Client: Two sequences to begin with, the target and then the starting antibody Fv.
Target, head decoration protein D of the phage lambda type, from Vibrio: MSIFSKRTEFKLASVVATNKLNQTRNIGIKSGVTGLKRGLVVIIKSTGIEPWDGTAAGKLAITIQALQEGHTSIPCLVTGGYLATQVSVGDAPINEAQKLALMASILFEGQ
Starting design, heavy and light variable domains: VH: EVQLVQSGAEVKKPGESLKISCKGSGYTYTALYMHWVRQAPGQRLEWMGSIFVYTGKPAYNQKFKDRFVFSLDTSVSTAYLQISSLKAEDTAVYYCARFRAFEDSYWGQGTTVTVSS VL: DIQMTQSPSSVSASVGDRVTITCSASQGIDNVVNWYQQKPGKAPKLLIYHTSNLESGVPSRFSGSGSGTDFTLTISSLQPEDFATYYCQYIYGNFRTFGGGTKLEIK

Structure prediction before any mutation:
């Protein structure tokens, strides 16, 4: 279950584009939060991460794996490049306005 | 199996109100919104709006911002659509749905509402 | 604000025919279109997501394509069970817009 497994990391980071600014961090999940799937844009609050509603201001990140049973933290891309075809906001693919909002968090579309 | 089970058919008179329930069960994935979709007899599907299940914050299609209220009771995994001051034009099947960005959606069976004198 | 124009509104075809249904958005801010099949008295069923991806369990005779504002659903060899109404769905954030529907009648 190591987050450093090359095979697991490759599968779990399928939303990450190649970029020198890429940084991932395990981040604590806000109490009561569910629905954390891979490639979901989340907002980081002092109480932990929660799904981003597409409009709230704050530091954004992208989950790089689904929440596993029993875990209270989840690995997220906190800076760097993401593959837009693999990223969702709520229950929709990320849109152009949301991509612009992610740039304030040093998250940018890659290939 | 994920299921959305809606409350039964309603027959109402103009001016009355009603509240449709949509209970979720069997979830293995979460959808972050509950959506409401209306279909009048023989007509197209109309998206009415959604409610963010984490915060309870609704968003309405402009057409449905009046007389229609979305709400949640998370303790029983249930979403509600309330319609006040019913009109004959509210006659339709009302669906709750959970959409997913890259995969299948889940739909309730529909609640038939008939508004007539 | 965004309108989806779906055509034709109805089509009558024979088993084995190739059928093409189109959807045009009034403006293309995002190019995410889903296609649904709805049979009488039933909730809609997803066929195609994100323009061209076939949903699990959907027969390969269904396909989707498109870019910009123009999107199509194609049934390559019509089967009797394909009698239904078909809807495109445009996605923008948490908002959804359905096309007017295409009623497919089997001769």
């Amino acid at each position: 279950m190591s987050i450093f497994s090359k095979r697991t990391e490759f599968k779990l980071a399928s939303v990450v584009a190649t970029n020198k600014l890429n940084q991932t961090r395990n981040i604590g999940i806000k109490s009561g939060v569910t629905g954390l799937k891979r490639g979901l844009v989340v907002i980081i609050k002092s109480t932990g991460i929660e799904p981003w509603d597409g409009t709230a201001a704050g530091k954004l990140a992208i989950t790089i794996q689904a929440l596993q049973e029993g875990h209270t933290s989840i690995p997220c891309l906190v800076t760097g490049g993401y593959l837009a075809t693999q990223v969702s906001v709520g229950d929709a693919p990320i849109n152009e306005a949301q991509k612009l909002a992610l740039m304030a968090s040093i998250l940018f579309e890659g290939q | 199996e994920v299921q959305l089970v809606q409350s039964g058919a309603e027959v109402k008179k103009p001016g009355e109100s009603l509240k449709i329930s949509c209970k979720g069960s069997g979830y293995t994935y979460t959808a972050l919104y509950m959506h409401w979709v209306r279909q009048a007899p023989g007509q197209r599907l109309e998206w009415m709006g959604s409610i963010f299940v984490y915060t309870g914050k609704p968003a309405y299609n402009q057409k449905f911002k009046d007389r229609f209220v979305f709400s949640l009771d998370t303790s029983v995994s249930t979403a509600y659509l309330q319609i006040s001051s019913l009109k004959a034009e509210d006659t339709a099947v009302y669906y709750c749905a959970r959409f997913r960005a890259f995969e299948d959606s889940y739909w309730g069976q529909g609640t038939t509402v008939t508004v007539s004198s | 604000d965004i309108q989806m124009t779906q055509s034709p509104s109805s089509v009558s075809a024979s088993v084995g025919d190739r059928v093409t249904i189109t959807c045009s958005a009034s403006q293309g801010i995002d190019n995410v279109v889903n296609w649904y099949q709805q049979k009488p008295g039933k909730a809609p069923k997803l066929l195609i997501y994100h323009t061209s991806n076939l949903e699990s369990g959907v027969p390969s005779r269904f396909s989707g394509s498109g870019s910009g504002t123009d999107f199509t659903l194609t049934i390559s060899s019509l089967q009797p069970e394909d009698f239904a109404t078909y809807y495109c769905q445009y996605i923008y954030g948490n908002f959804r817009t359905f096309g007017g529907g295409t009623k497919l009648e089997i001769k």
Where does the antibody sit?

Consultant: Every structure and outcome discussed here is computed, not measured. Residues are counted sequentially along each chain. The modelled site is a loop-rich surface of the target: K30 to K37, L40, E50 to T55, and T85 to Q98. In the heavy chain, L32 lies against target L40, P51 and G90, while the Y33 side chain hydrogen-bonds to the backbone of D53. H35 hydrogen-bonds to D91, F52 rests on P51 and D53, and Y54 covers V33. A101 pairs backbone to backbone with D91, and F102 reaches T85, Q86, V87 and P93. In the light chain, R96 forms a salt bridge with D91, V32 touches P93, and D30 meets N95 and E96.

Client: First, light-chain Y92D, in CDR-L3. What does an acid do there?

Consultant: It is predicted to be roughly neutral, so the parent stays as it is. Y92 only grazes target N95, and D92 does the same. Light-chain D30 loses its contacts with N95 and E96, and heavy-chain F52 loses D53. A small change at a lightly used position probably explains the flat result.

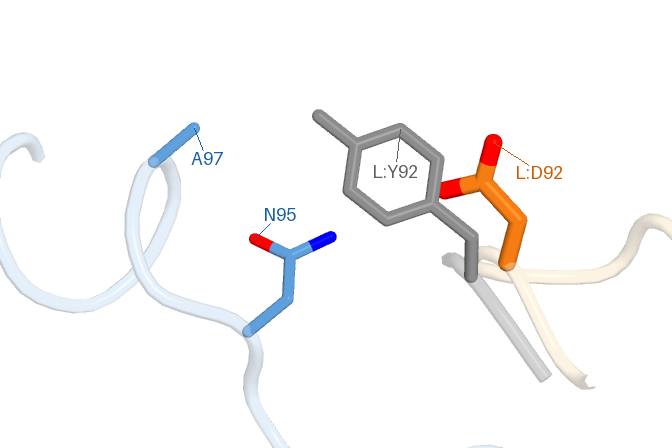
Light-chain Y92D near target N95 and A97, with the old side chain gray, the new one orange and the target blue. Each close-up shows one of several predicted models, with close polar atoms joined by dashes; a bond that most other predictions lack is treated as absent in the text.

Client: Next, light-chain R96D, also in CDR-L3.

Consultant: This mutation is expected to make a far weaker binder, and the parent is kept. R96 bonds to target D91 through both a salt bridge and a hydrogen bond to its backbone. With D96, the model finds no trustworthy placement. The likely reason is charge: an acid replaces a base that faces an acid.

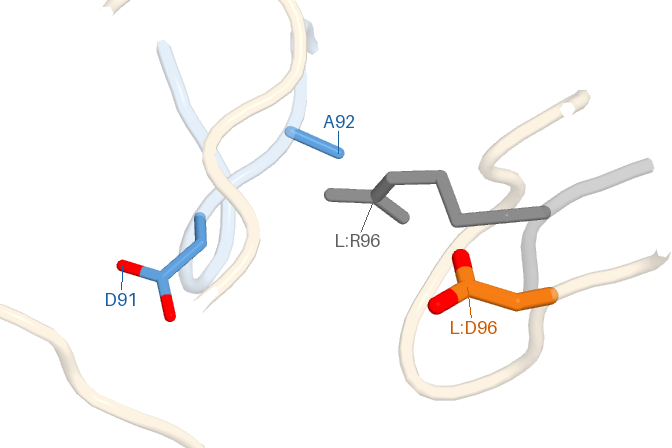
Light-chain R96D beside target D91 and A92.

Client: And heavy-chain A101L, in CDR-H3?

Consultant: Predicted affinity decreases sharply, so A101 remains in the parent. The alanine pairs through its backbone with target D91 and touches A92. No reliable pose is modelled for L101. The larger side chain may not fit in so close a contact.

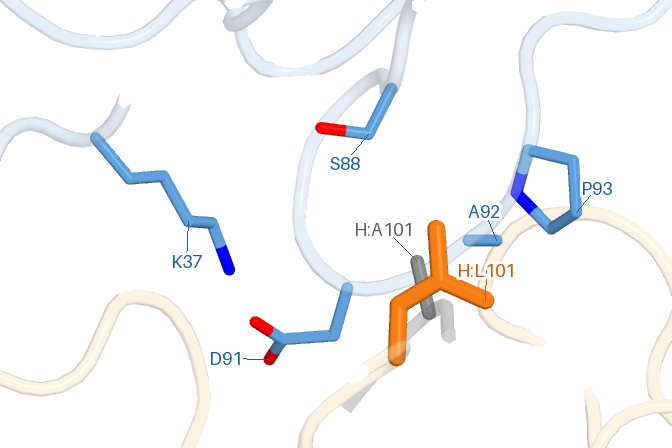
Heavy-chain A101L among target K37, S88, D91, A92 and P93.

Client: Now a set: heavy-chain Y33K + H35N + A101W with light-chain D30Y.

Consultant: By the score the set is far inferior to the parent, which is unchanged. Y33 and H35 supply hydrogen bonds to target D53 and D91, A101 sits close to D91 and A92, and D30 meets N95 but lies near the like-charged E96. The modelled complex has no dependable pose, so no single mutation can be blamed. Bulk at 101 is a plausible contributor, since leucine alone is also predicted to be harmful there.

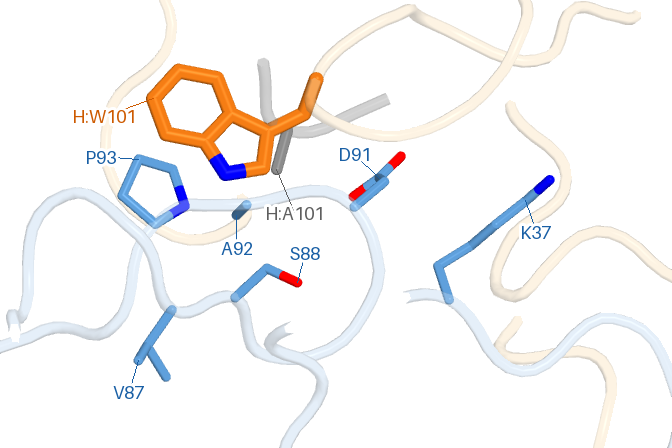
Heavy-chain A101W among target K37, V87, S88, D91, A92 and P93.

Client: Another set: heavy-chain T30H + Y54R with light-chain V32W + Y92E.

Consultant: Much weaker binding is predicted, and none of the four is carried forward. In the parent, Y54 in CDR-H2 covers target V33, light-chain V32 touches P93, and T30 and Y92 make only slight contact, with G35 and N95. The variant's placement is too uncertain to read. Losing the tyrosine ring over V33 may matter, but the set doesn't isolate it.

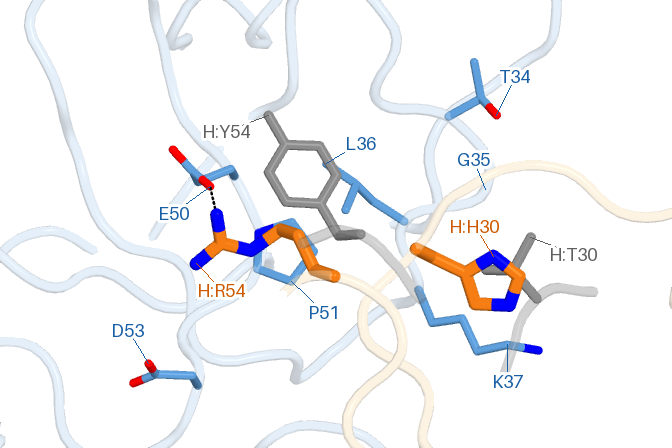
Heavy-chain Y54R and T30H near target T34, G35, L36, K37, E50, P51 and D53.

Client: Heavy-chain F102V, in CDR-H3, on its own?

Consultant: It is predicted to be very harmful, so F102 stays. The phenylalanine spreads over target T85, Q86, V87 and P93. For V102 the model offers no pose worth trusting. Valine is smaller and has no ring, so it probably covers too little of that surface.

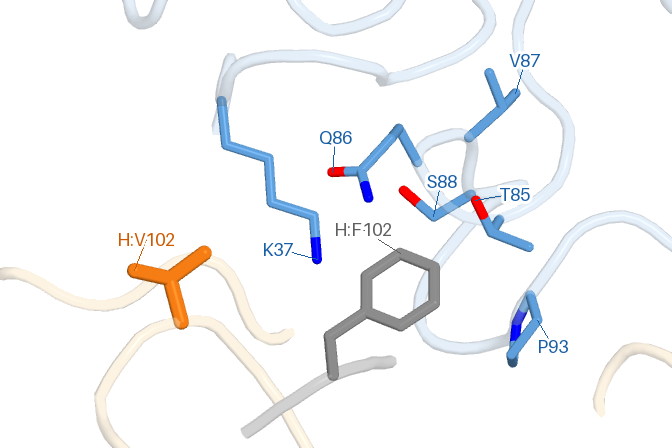
Heavy-chain F102V, laid onto the earlier design's pose, near target K37, T85, Q86, V87, S88 and P93.

Client: Back to light-chain position 96, this time R96P.

Consultant: The variant is a weaker binder by prediction, though the drop is smaller than with R96D. The parent holds. P96 keeps no lasting contact, so the salt bridge to target D91 is gone. The neighbouring N94 side chain gains hydrogen bonds to the backbones of V89 and D91, while D30 loses N95 and E96. Those gains apparently don't make up for the missing positive charge.

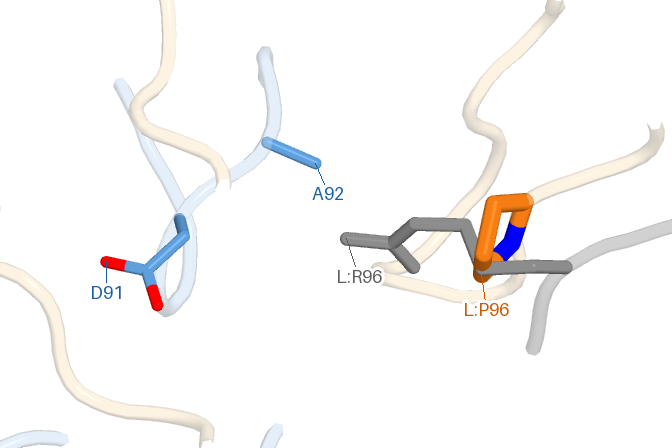
Light-chain R96P beside target D91 and A92.

Client: Four together: heavy-chain Y29S + L32G with light-chain N31S + V32Y.

Consultant: Predicted affinity increases, and all four mutations enter the parent. In CDR-H1, L32 covers target L40, P51 and G90, whereas G32 merely brushes G90 and D91. The pose shifts, and neighbouring A31 takes over L40 and P51. S29 lightly meets G35, light-chain Y32 still rests on P93, and position 31 of the light chain has no steady contact before or after. The small residues may let CDR-H1 settle differently, but the round can't say which mutation helps.

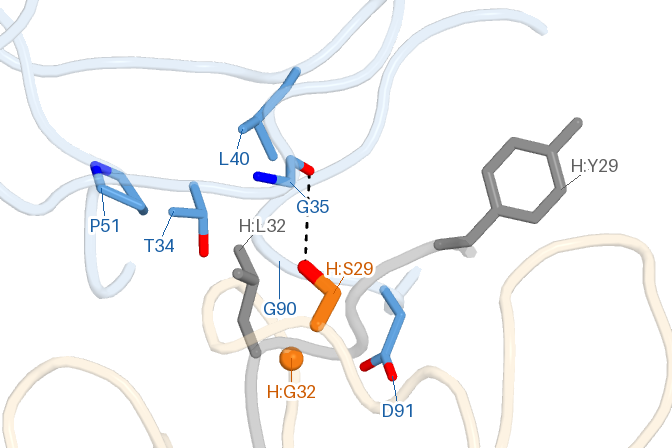
Heavy-chain L32G and Y29S near target T34, G35, L40, P51, G90 and D91.

Client: From that parent, heavy-chain A31G + G32H + Y33N with light-chain I91V?

Consultant: This set is inferior by the score, so the parent keeps its residues. A31 had covered target L40 and P51 and paired with the D91 backbone; G31 barely reaches P51 and G90. H32 finds no stable partner. N33 still touches D91 but gives up the tyrosine's bond to the D53 backbone, and V91 weakens the light chain's contact at P93. Heavy-chain R98 also loses its salt bridge with D91. Loss of the alanine methyl is one likely cost among several.

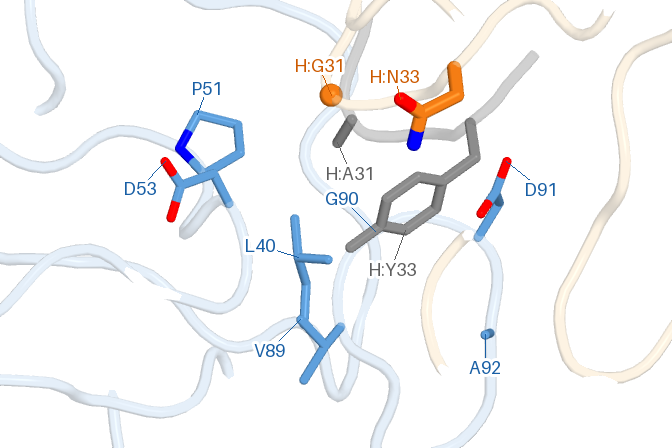
Heavy-chain Y33N and A31G near target L40, P51, D53, V89, G90, D91 and A92.

Client: What about heavy-chain Y54D alone, in CDR-H2?

Consultant: A far weaker binder is expected, and Y54 is retained. In this parent the tyrosine lies across target V33, E50 and P51. D54 is left close to E50 with the same negative charge. Repulsion, together with the lost ring, probably accounts for the fall.

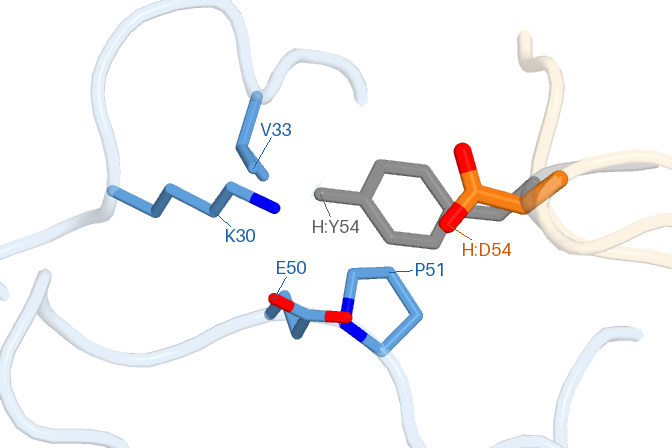
Heavy-chain Y54D near target K30, V33, E50 and P51.

Client: Then heavy-chain S29L + K57S with light-chain Y92T + G93N.

Consultant: The combination is predicted to be strongly harmful; the parent is untouched. K57 hydrogen-bonds to target T55, Y92 now rests on N95, and S29 and G93 make light contacts. No convincing pose comes back for the variant. Serine is shorter than lysine and may not reach T55, but the four effects can't be separated.

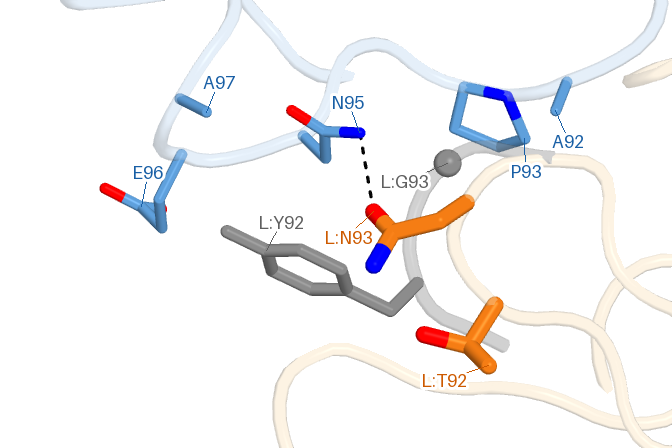
Light-chain G93N and Y92T near target A92, P93, N95, E96 and A97.

Client: Heavy-chain Y33F + Y54R + R98H with light-chain Y32V?

Consultant: Predicted affinity decreases greatly, and the parent carries on. Y33 bonds to the D53 backbone through its side chain, Y54 covers target V33, E50 and P51, R98 forms a salt bridge with D91, and light-chain Y32 meets P93. The model can't place the variant with confidence. Phenylalanine has no hydroxyl, so the side-chain bond to D53 can't form, which may be part of the cost.

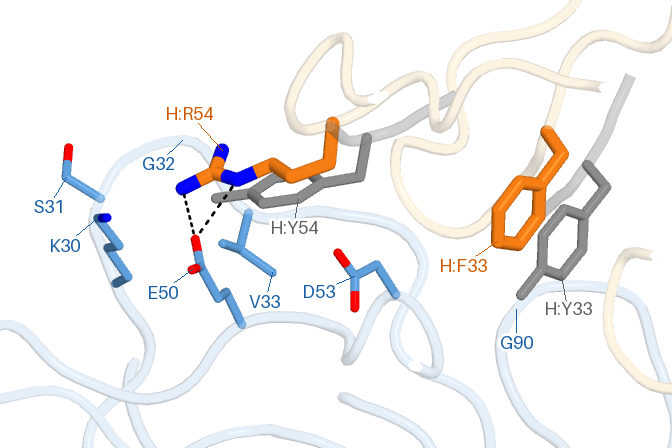
Heavy-chain Y54R and Y33F near target K30, S31, G32, V33, E50, D53 and G90.

Client: And heavy-chain Y33E + Y54K with light-chain Y32S + N94R?

Consultant: Again the variant is far inferior by the score, and the parent remains. Three of these positions hold tyrosines that touch the target, at D53, D91 and A92, at V33, E50 and P51, and at P93; N94 only skims A92. The modelled pose is unreliable. An acid at 33 would probably be unwelcome near D53 and D91, though this round doesn't test it alone.

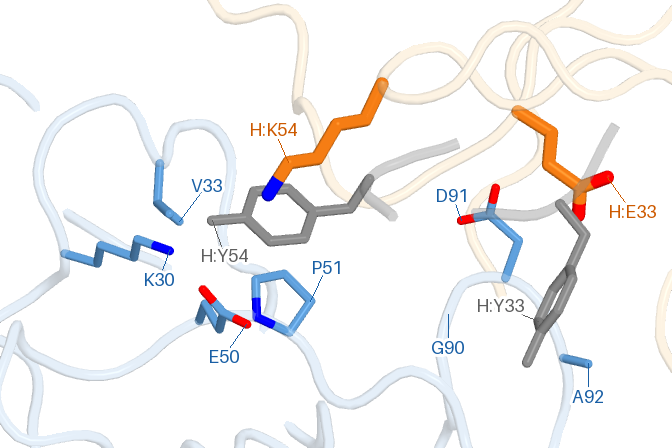
Heavy-chain Y54K and Y33E near target K30, V33, E50, P51, G90, D91 and A92.

Client: Heavy-chain S29Y + A31G + G32L with light-chain Y92D, which restores the leucine at 32?

Consultant: It is expected to be a weaker binder, so glycine stays at 32. L32 does regain target L40, P51 and G90, and Y29 rests on G35. However, G31 loses L40 and P51, D92 loses N95, and the pose shifts. In effect, one hydrophobic contact seems to be traded for another, with no net gain predicted.

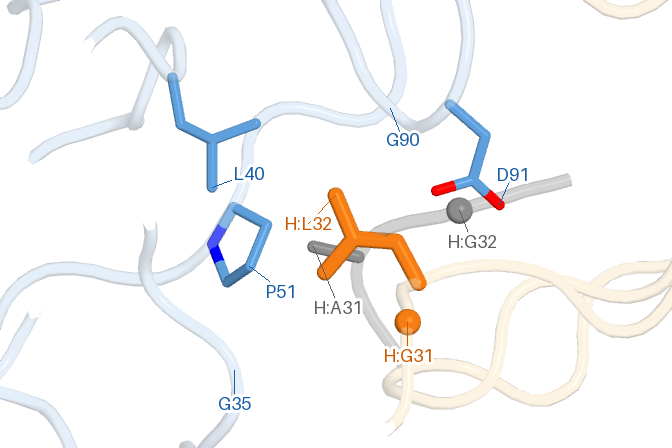
Heavy-chain G32L and A31G near target G35, L40, P51, G90 and D91.

Client: Heavy-chain S29Q + A31H + K57Y + A101L?

Consultant: Much weaker binding is predicted, and the parent is kept. A31 fits against target L40 and P51, K57 bonds to T55, and A101 pairs with the D91 backbone while touching A92 and P93. The variant has no dependable placement. A101L is a plausible culprit, having been predicted very harmful alone in the starting design, but the other three may add to the damage.

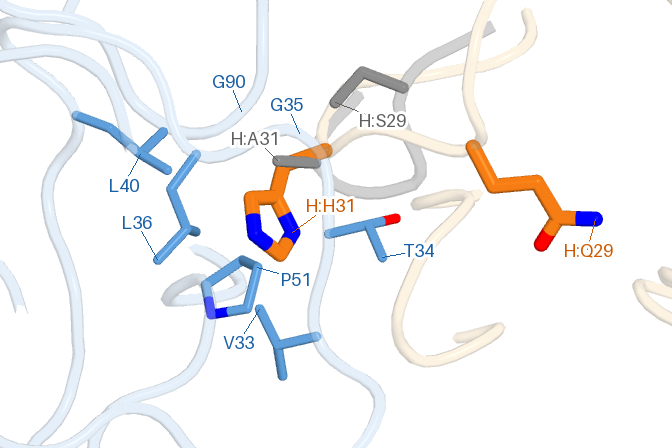
Heavy-chain A31H and S29Q, laid onto the earlier design's pose, near target V33, T34, G35, L36, L40, P51 and G90.

Client: A single mutation now, heavy-chain R100E in CDR-H3.

Consultant: It is superior by the score and becomes part of the parent. R100 lies against target D91, but E100 forms a salt bridge with K37 instead. S29 and T30 also gain hydrogen bonds to the T34 backbone, while Y33 loses its backbone bond to D91 and its contact with A92. The acid's new opposite-charge partner probably drives the gain.

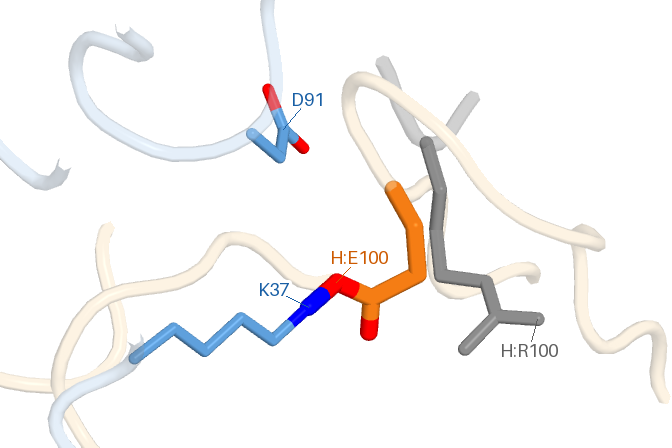
Heavy-chain R100E between target K37 and D91.

Client: Heavy-chain Y33N + G56R + D104H with light-chain I91V?

Consultant: Together they are predicted to be helpful, and all four join the parent. N33 hydrogen-bonds to target D91 through both backbone and side chain, where Y33 merely rested on it. V91 settles on A92. R56 and H104 have no steady contact, so their contribution is unclear. Asparagine's polar side chain suits D91, though Y33N and I91V also appeared in a set predicted to be weaker, so context matters.

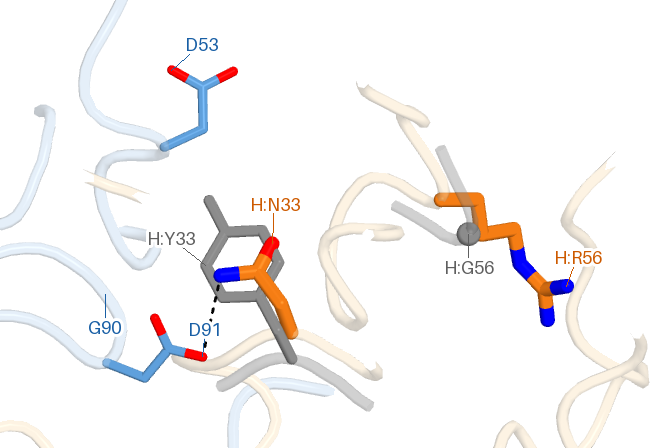
Heavy-chain Y33N and G56R near target D53, G90 and D91.

Client: Heavy-chain Y27I + S29H + T30V with light-chain G93L?

Consultant: The set is predicted to be harmful, and the parent stands. The side chains of Y27, S29 and T30 hydrogen-bond to the target backbone at T34 and G35. I27 loses steady contact, H29 only packs on G35 and K37, and V30 just grazes T34 and P51. L93 changes little, but F52 loses P51, W52 and D53. Replacing polar groups with hydrophobic ones at 27 and 30 likely costs hydrogen bonds.

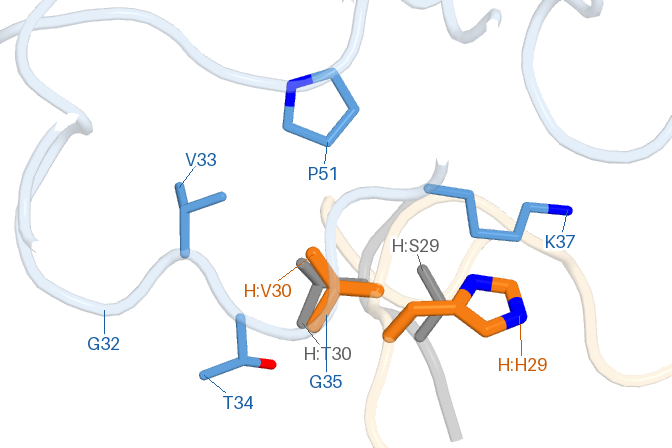
Heavy-chain T30V and S29H near target G32, V33, T34, G35, K37 and P51.

Client: So which design ends up best?

Consultant: The parent from the Y33N + G56R + D104H + I91V round. It is predicted to be far superior to the start.
Final design, heavy and light variable domains: VH: EVQLVQSGAEVKKPGESLKISCKGSGYTSTAGNMHWVRQAPGQRLEWMGSIFVYTRKPAYNQKFKDRFVFSLDTSVSTAYLQISSLKAEDTAVYYCARFEAFEHSYWGQGTTVTVSS VL: DIQMTQSPSSVSASVGDRVTITCSASQGIDSYVNWYQQKPGKAPKLLIYHTSNLESGVPSRFSGSGSGTDFTLTISSLQPEDFATYYCQYVYGNFRTFGGGTKLEIK

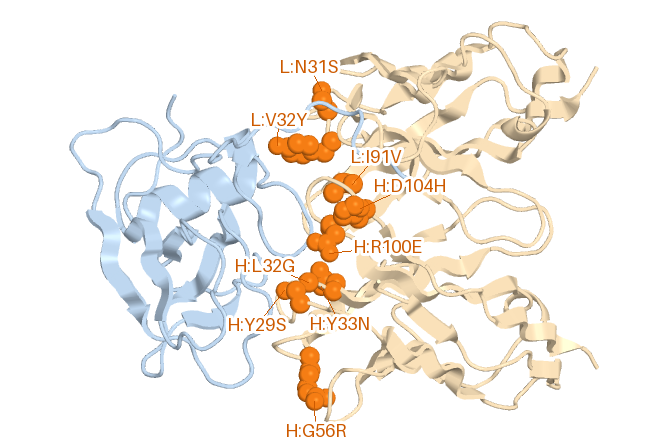
The whole final complex, target pale blue and binder pale orange, with side chains that differ from the start as orange spheres.

Client: What does this target want from a binder?

Consultant: The predictions favor matching charge around target D91 and K37. Light-chain 96 should stay arginine, since both aspartate and proline alone are predicted to be worse. Heavy-chain 100 favors an acid facing K37.

Heavy-chain 101 needs a small residue: leucine fails alone, and every set with a larger residue there scores far worse. Positions 102 and 54 need broad aromatic side chains, phenylalanine over P93 and tyrosine over V33, E50 and P51. Valine at 102 and aspartate at 54 are each predicted to be very harmful alone, while arginine or lysine at 54 appears only in failing sets.

CDR-H1 is less certain, because its mutations always came in groups. The best design has hydrogen-bonding side chains at 27, 29 and 30 for the T34 and G35 backbone, alanine at 31 against L40 and P51, glycine at 32, and asparagine at 33 for D91. On the light chain, tyrosine at 32 suits P93, and 92 tolerated aspartate only when tested alone in the starting design.

What to avoid, then, is negative charge beside D91 or E50, bulk at heavy-chain 101, and loss of the aromatic rings at 54 and 102.